# Designing an antibody Fv against transthyretin-like protein 5

The target is *Caenorhabditis elegans* transthyretin-like protein 5: LIGNTQSAGVRGKLICNGKPAVGVLVKLYDDDRGIDADDLMASGKTNGNGDFEISGHEDEVTPIDPKLNIYHDCNDGIKPCQRKFTIKIPDSYINKGKTVRNIYDAGVIQLAGSFPGEGRDCLH

The starting Fv, numbered sequentially along each chain: VH: QVQLVQSGAEVKKPGASVKVSCKASGYKFTLGRMHWVRQAPGQGLEWMGYIDPADGDTKYNEKFKGKATMTSDTSASTAYMELSSLRSDDTAVYYCARPRDENHGFRYWGQGTTVTVSS VL: DIVMTQSPSTLSASVGDRVTITCKASQSVDDKLAWYQQKPGKAPKLLISDDNKLVSGVPSRFSGSGSGTEFTLTISSLQPDDFATYFCQQVFWLPLTFGQGTKLEIK

In silico complex, binder last:
Amino acid sequence: LIGNTQSAGVRGKLICNGKPAVGVLVKLYDDDRGIDADDLMASGKTNGNGDFEISGHEDEVTPIDPKLNIYHDCNDGIKPCQRKFTIKIPDSYINKGKTVRNIYDAGVIQLAGSFPGEGRDCLH
Amino acid sequence: QVQLVQSGAEVKKPGASVKVSCKASGYKFTLGRMHWVRQAPGQGLEWMGYIDPADGDTKYNEKFKGKATMTSDTSASTAYMELSSLRSDDTAVYYCARPRDENHGFRYWGQGTTVTVSS
Amino acid sequence: DIVMTQSPSTLSASVGDRVTITCKASQSVDDKLAWYQQKPGKAPKLLISDDNKLVSGVPSRFSGSGSGTEFTLTISSLQPDDFATYFCQQVFWLPLTFGQGTKLEIK
């Protein structure tokens, strides 16, 4: 079975109550269509300005389904596990090959808000 | 296919230290946290903590702070756990483990490293 | 710490039986509950994550149910390969904690 190499990239800025959200974990996945098949493509953390930019690639027979998970502690006090939510990367930002030509700009995201499908994560 | 291969069994005297290794393959080592779990003889499982190989960030179960030190070597795709000032009750099997994707459980485990502390 | 208590501690059963193992959490863990199988000398094997999501490659006779503080692992028709020790684990709050285990023995 031979898949086609495909890539995606995403950038953005994370803020918490108007301040840069520093050191926030972000992970780029190729979400799958079956049980136990999500593939982690890239991982990174926001810098001192709350900025991140990550990209990755995957070999898959069908088009990849890239998604960005954000794991943060905004308005979370001292709770040990992180709030998590997901942003889908539009299909138009999927690139052939390992080189990401078009990076998806997720814009500025205020982490203090609530997000559909938000949960908590202690493992990732 | 993801594999976690741990270093071999160790026999140590009280007061010594030991460093257990966990070599990862089949994925990009820096993409995920590596967790450590211990199992004393005939006992259940205890979560010890994790290390994030991307930046060296660690979180320890309070029970093991000061006992365990977790590190990693990204060039060798290897996580380490060092146990200091060994006592007989540190005798256990020590596992490295990690989740897959977004599953909330440890999909991948090393084979375990038996550490025996005896006088 | 969230205490995970399994029952029974030991369960004797015959091939073909339907068996149920219960795991109780000292406080709600939502659906952040995993089940593992462990055979002597081997690492634990993940069977179910997120309360009821069967891991790829695990036989469909295994199922999980429950939520919050009470969870069950069910084996619908016990096979010879299923005699092992089973652990639940909450992954809702740190430190992560496991149940004490349930040993499933041949009758």

Every structure and binding effect described here comes from computation, not experiment.

## Heavy-chain A54L+P99A+H104N and light-chain F92Y

True or false: these swaps change binding very little?

False; predicted binding improves, and all four are kept. Heavy-chain L54 reaches target K45, which alanine did not steadily contact, while heavy-chain A99 preserves packing against target L123 and H124. Heavy-chain N104 loses histidine's hydrogen bond to target D121, and light-chain Y92 only grazes the target. The new packing may help, but no swap is isolated.

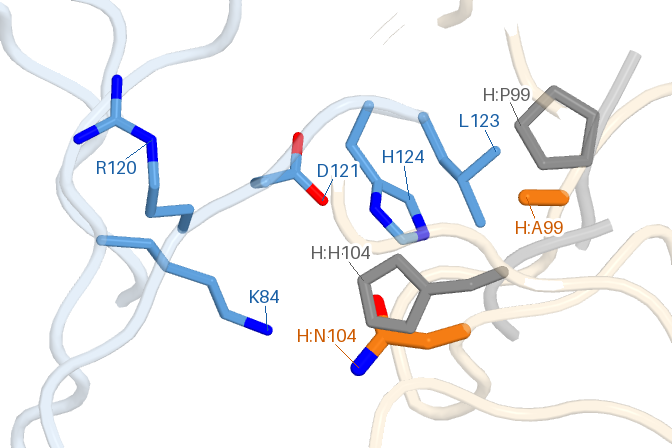
Heavy-chain H104N+P99A near target D121, L123 and H124, with old side chains gray, new ones orange and target residues blue. In every panel, a dashed line is a polar contact in that particular model; only those that persist from model to model count as bonds in the text.

## Heavy-chain G32E and light-chain K32Y+L94Y

Do these swaps weaken binding?

No, they slightly strengthen predicted binding and carry forward. Heavy-chain E32 supplies a carboxylate that pairs with target K27 and hydrogen-bonds to target Y29. Light-chain Y32 and Y94 combine packing with hydrogen bonds to the target backbone at R120 and C122, respectively.

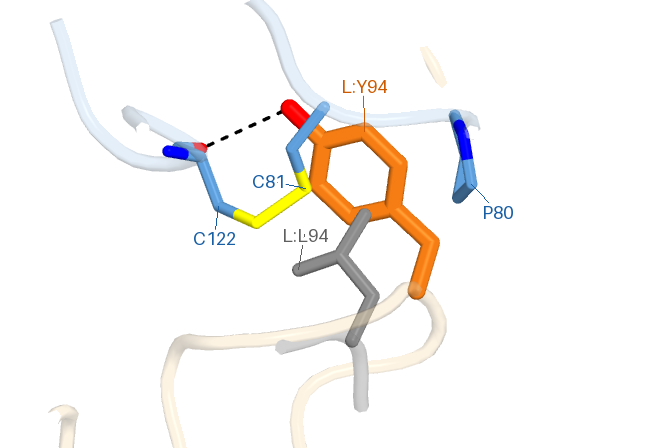
Light-chain L94Y beside target P80, C81 and C122.

## Heavy-chain A99G+D101H

What does this pair do to binding?

It leaves predicted binding about unchanged and is dropped. Glycine gives up packing against target L123 and H124. Histidine hydrogen-bonds to target D31 and D39, whose charge aspartate shared, but loses salt bridges to target K67 and K84. Gains and losses may cancel.

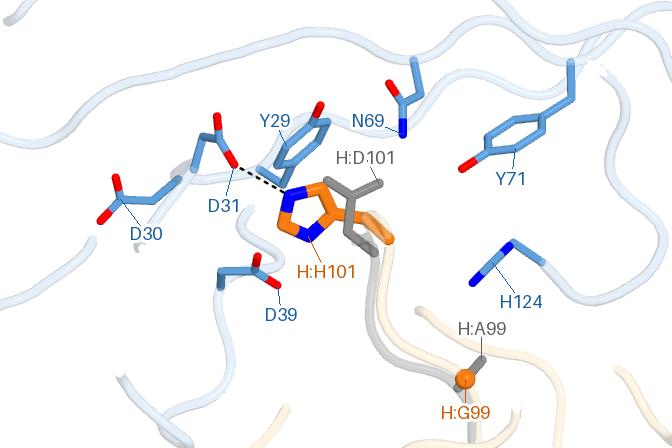
Heavy-chain A99G+D101H near target D31, D39 and H124.

## Heavy-chain R100S and light-chain W93I

Is this variant predicted to bind more strongly?

No, it is modelled as weaker and discarded. Serine loses arginine's hydrogen bonds to the target backbone at G34 and I35. Isoleucine covers only target P80, whereas tryptophan's broad ring also covered K79. Either loss could matter.

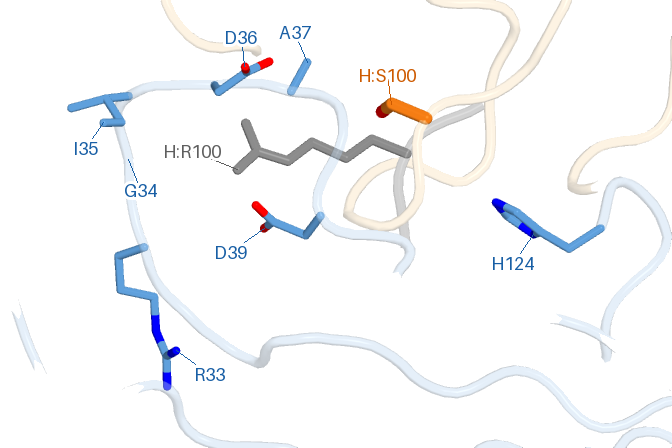
Heavy-chain R100S near target G34, I35 and H124.

## Heavy-chain R33L and light-chain S56I

Would you expect these swaps to loosen the binder's hold?

Yes, the predicted hold loosens, so neither stays. Leucine still rests against target H124 but loses arginine's hydrogen bond to target C122. Light-chain position 56 contacts target I35 either way. The target's tail may prefer a positively charged neighbor.

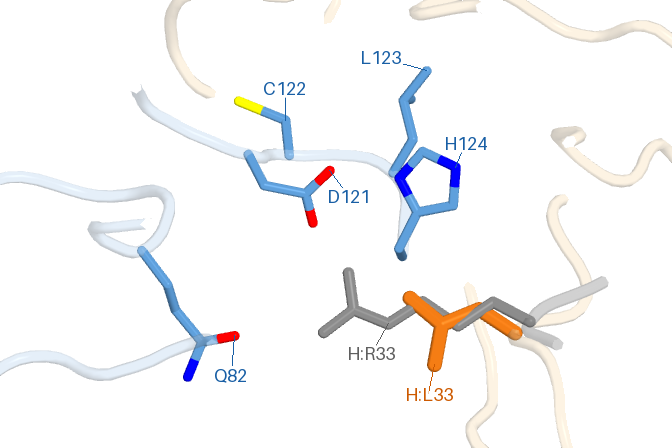
Heavy-chain R33L beside target C122 and H124.

## Heavy-chain G26P+R100N+D101T and light-chain V91R

Does this combination make the binder stickier?

No, it is predicted to be far less sticky and is rejected. Threonine forfeits aspartate's salt bridges to target K67 and K84. Asparagine exchanges hydrogen bonds to target G34 and I35 for one to D36, proline makes no steady contact, and light-chain R91 bonds to target R120's backbone. The contacts identify no single culprit.

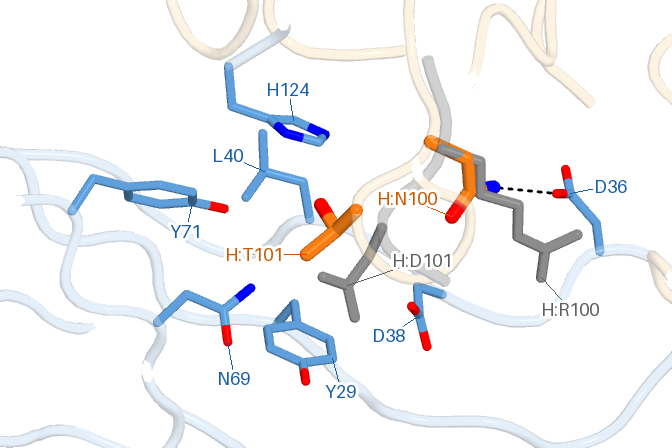
Heavy-chain R100N+D101T near target Y29, D36 and D38.

## Heavy-chain N104H and light-chain Y92F

True or false: restoring these starting residues changes binding very little?

False; computed binding deteriorates, so the best design so far stands. Both positions merely brush the target before and after. The cost may be indirect: heavy-chain D101 loses its salt bridge to target K84, and light-chain Y32 its packing against target R120.

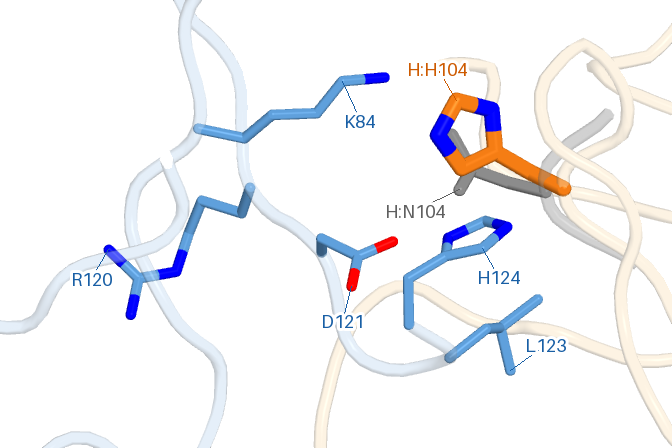
Heavy-chain N104H near target K84, R120 and D121.

## Heavy-chain E32K+R33W

Does this pair weaken binding?

Yes, slightly, in the prediction, and it is dropped. Reversing glutamate's charge removes the salt bridge to target K27 and the hydrogen bond to target Y29. Both new residues lie against target H124, but the binder shifts position, complicating interpretation.

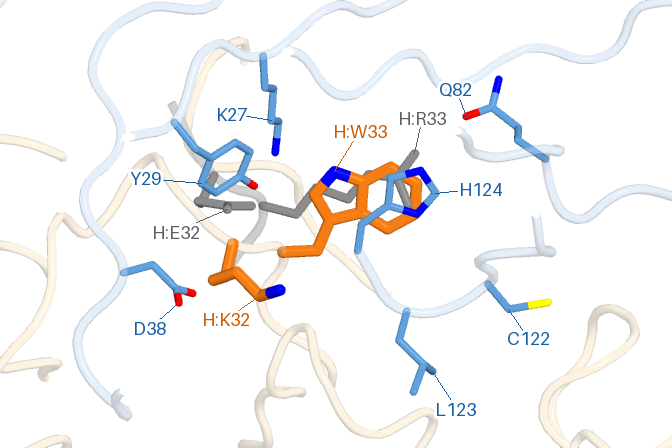
Heavy-chain E32K+R33W with target K27, Y29 and H124.

## Heavy-chain G26N and light-chain Y94I

How do these swaps affect binding?

They leave modelled binding essentially unchanged and are not kept. Asparagine finds no steady partner. Isoleucine retains target C81 but loses P80 and C122, including tyrosine's hydrogen bond. The contacts do not explain why this costs so little.

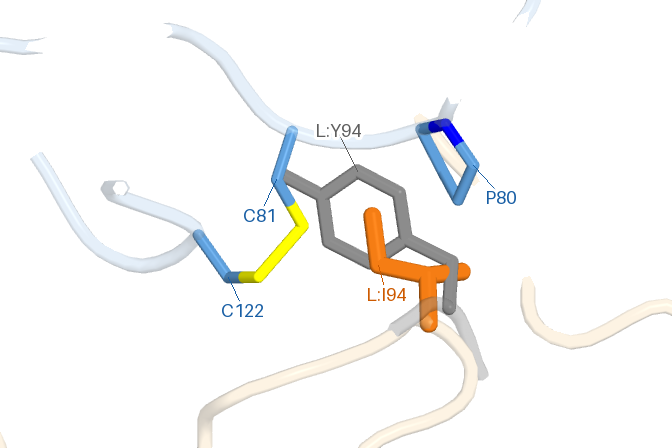
Light-chain Y94I beside target P80, C81 and C122.

## Heavy-chain R33K+R100G

Is this variant predicted to bind more strongly?

Yes, it is, and it becomes the best design so far. Lysine hydrogen-bonds to the target backbone at H124 instead of C122. Glycine sheds bonds to target G34 and I35 but keeps the one to H124, which needs only the binder's backbone. Its flexibility may let the loop resettle, since heavy-chain E102 replaces D101 as partner to target K67.

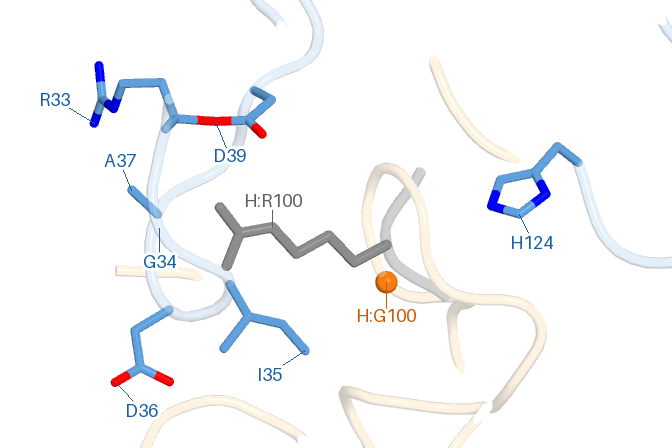
Heavy-chain R100G near target G34, I35 and H124.

## Light-chain W93Y+L96V

Would you expect these smaller side chains to loosen the hold?

No, the computed hold tightens, and both stay. Tyrosine still covers target K79 and P80, and valine still meets target C122. Trimming bulk may help neighbors settle: light-chain Y32 gains packing against target G119, and light-chain V91 against target C122.

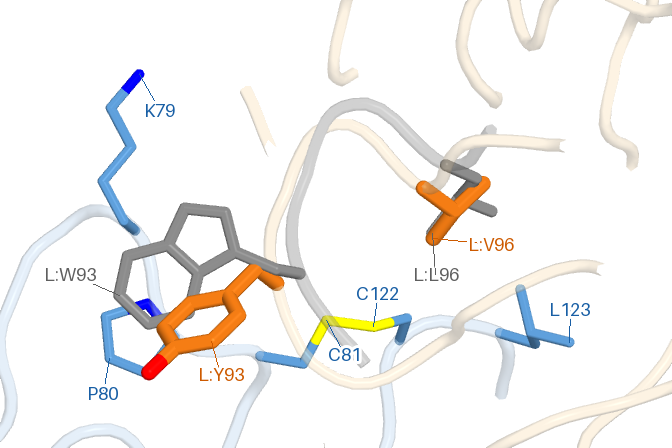
Light-chain W93Y+L96V beside target K79, P80 and C122.

## Heavy-chain D55F+R98N+E102Y+Y108F

Does this combination make the binder stickier?

No, it is modelled as far less sticky and discarded. Replacing the two acidic residues removes salt bridges to target K45 and K67, and the binder shifts. Heavy-chain F55 and Y102 instead meet target V22 and A37, while heavy-chain N98 and F108 lack steady contacts. Lost charge pairing may contribute.

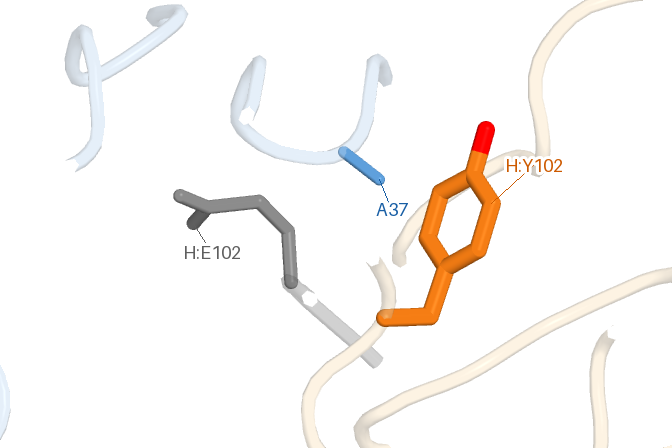
Heavy-chain E102Y near target A37, with the old binder overlaid on the new pose.

## Light-chain L33V+D51A

True or false: this pair changes binding very little?

True; predicted binding is comparable, and neither swap is adopted. Neither position steadily touches the target before or after, which probably explains the result.

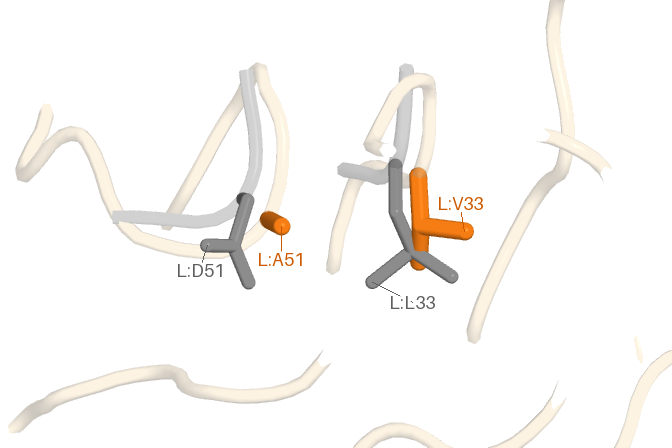
Light-chain L33V+D51A, with no target residue close enough to draw.

## Heavy-chain Y27R+E102Y

Do these swaps weaken binding?

No, they strengthen predicted binding and are kept. Arginine turns packing against target D38 into a salt bridge. Tyrosine gives up the bridge to target K67 but removes a negative charge near target D31 and D39, hydrogen-bonding to D39 and the backbone of D30. Both seem suited to this acidic loop, so E102Y's earlier setback probably depended on its companion swaps.

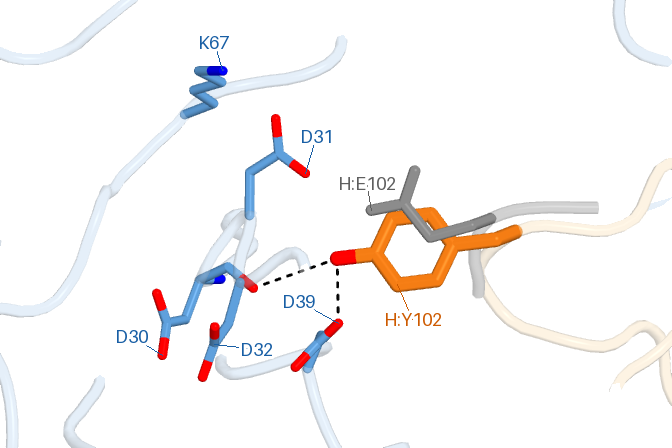
Heavy-chain E102Y among target D30, D31, D39 and K67.

## Heavy-chain L31Y+D101P

What does this pair do to binding?

It impairs modelled binding and is dropped. Tyrosine keeps leucine's contacts and adds target M41. Proline, lacking both a backbone NH and a polar side chain, loses hydrogen bonds to the target backbone at D39 and L40, plausibly outweighing that gain.

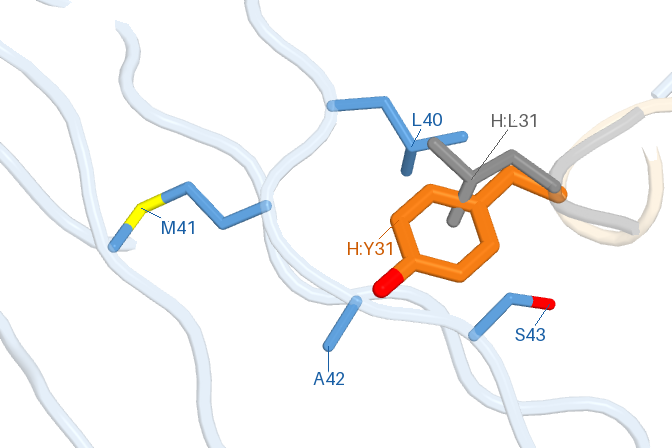
Heavy-chain L31Y beside target L40, M41, A42 and S43.

## Heavy-chain R27Y+D101H+N104H and light-chain Y94L

Is this variant predicted to bind more strongly?

No, it is computed to bind more weakly and is set aside. Heavy-chain Y27 loses the salt bridge to target D38, and light-chain L94 loses hydrogen bonds to target K79 and C122. Heavy-chain H101 and R98 gain bonds to target D38, apparently too little compensation, while heavy-chain H104 only skims the surface.

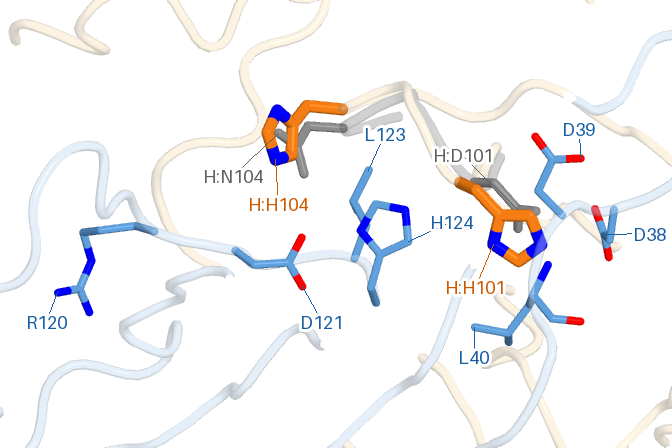
Heavy-chain D101H+N104H near target D38, L40 and D121.

## The final design

The best design overall carries heavy-chain Y27R+G32E+R33K+A54L+P99A+R100G+E102Y+H104N and light-chain K32Y+F92Y+W93Y+L94Y+L96V. It is predicted to bind far better than the start, through a confidently modelled interface.

Its sequence: VH: QVQLVQSGAEVKKPGASVKVSCKASGRKFTLEKMHWVRQAPGQGLEWMGYIDPLDGDTKYNEKFKGKATMTSDTSASTAYMELSSLRSDDTAVYYCARAGDYNNGFRYWGQGTTVTVSS VL: DIVMTQSPSTLSASVGDRVTITCKASQSVDDYLAWYQQKPGKAPKLLISDDNKLVSGVPSRFSGSGSGTEFTLTISSLQPDDFATYFCQQVYYYPVTFGQGTKLEIK

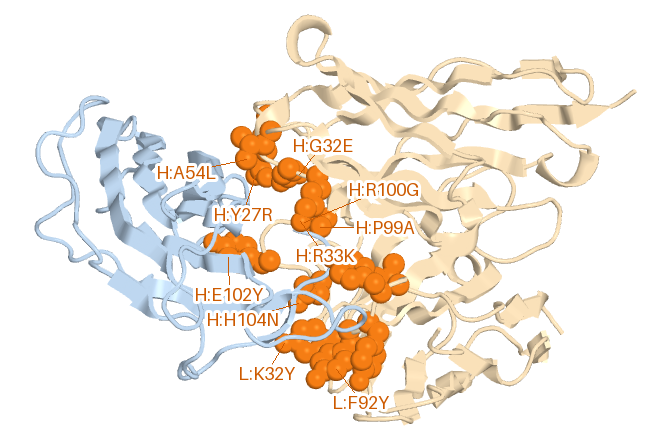
The final complex, with the target pale blue, the binder pale orange and side chains that differ from the start as orange spheres.

## What this target wants from a binder

Along the target's acidic stretch from D30 to D39, the predictions favor positive heavy-chain R27 and neutral, hydrogen-bonding Y102, with heavy-chain D101 bonding to the target backbone. Target K45 suits acidic partners, heavy-chain D52, D55 and D57, while heavy-chain L31 and L54 supply nearby hydrophobic packing.

At the target's tail, C122 to H124, they favor hydrogen bonds from heavy-chain K33, H35, G100 and N103, plus nonpolar packing from heavy-chain A99 and F106 and light-chain V91 and V96. Light-chain tyrosines 32, 92, 93 and 94 cover target K79 to C81 and R120.

Because swaps always come in groups, the cautions are tentative. The predictions disfavor variants with hydrophobic residues at heavy-chain 33 or 55, threonine or proline at heavy-chain 101, arginine at light-chain 91, or isoleucine at light-chain 93.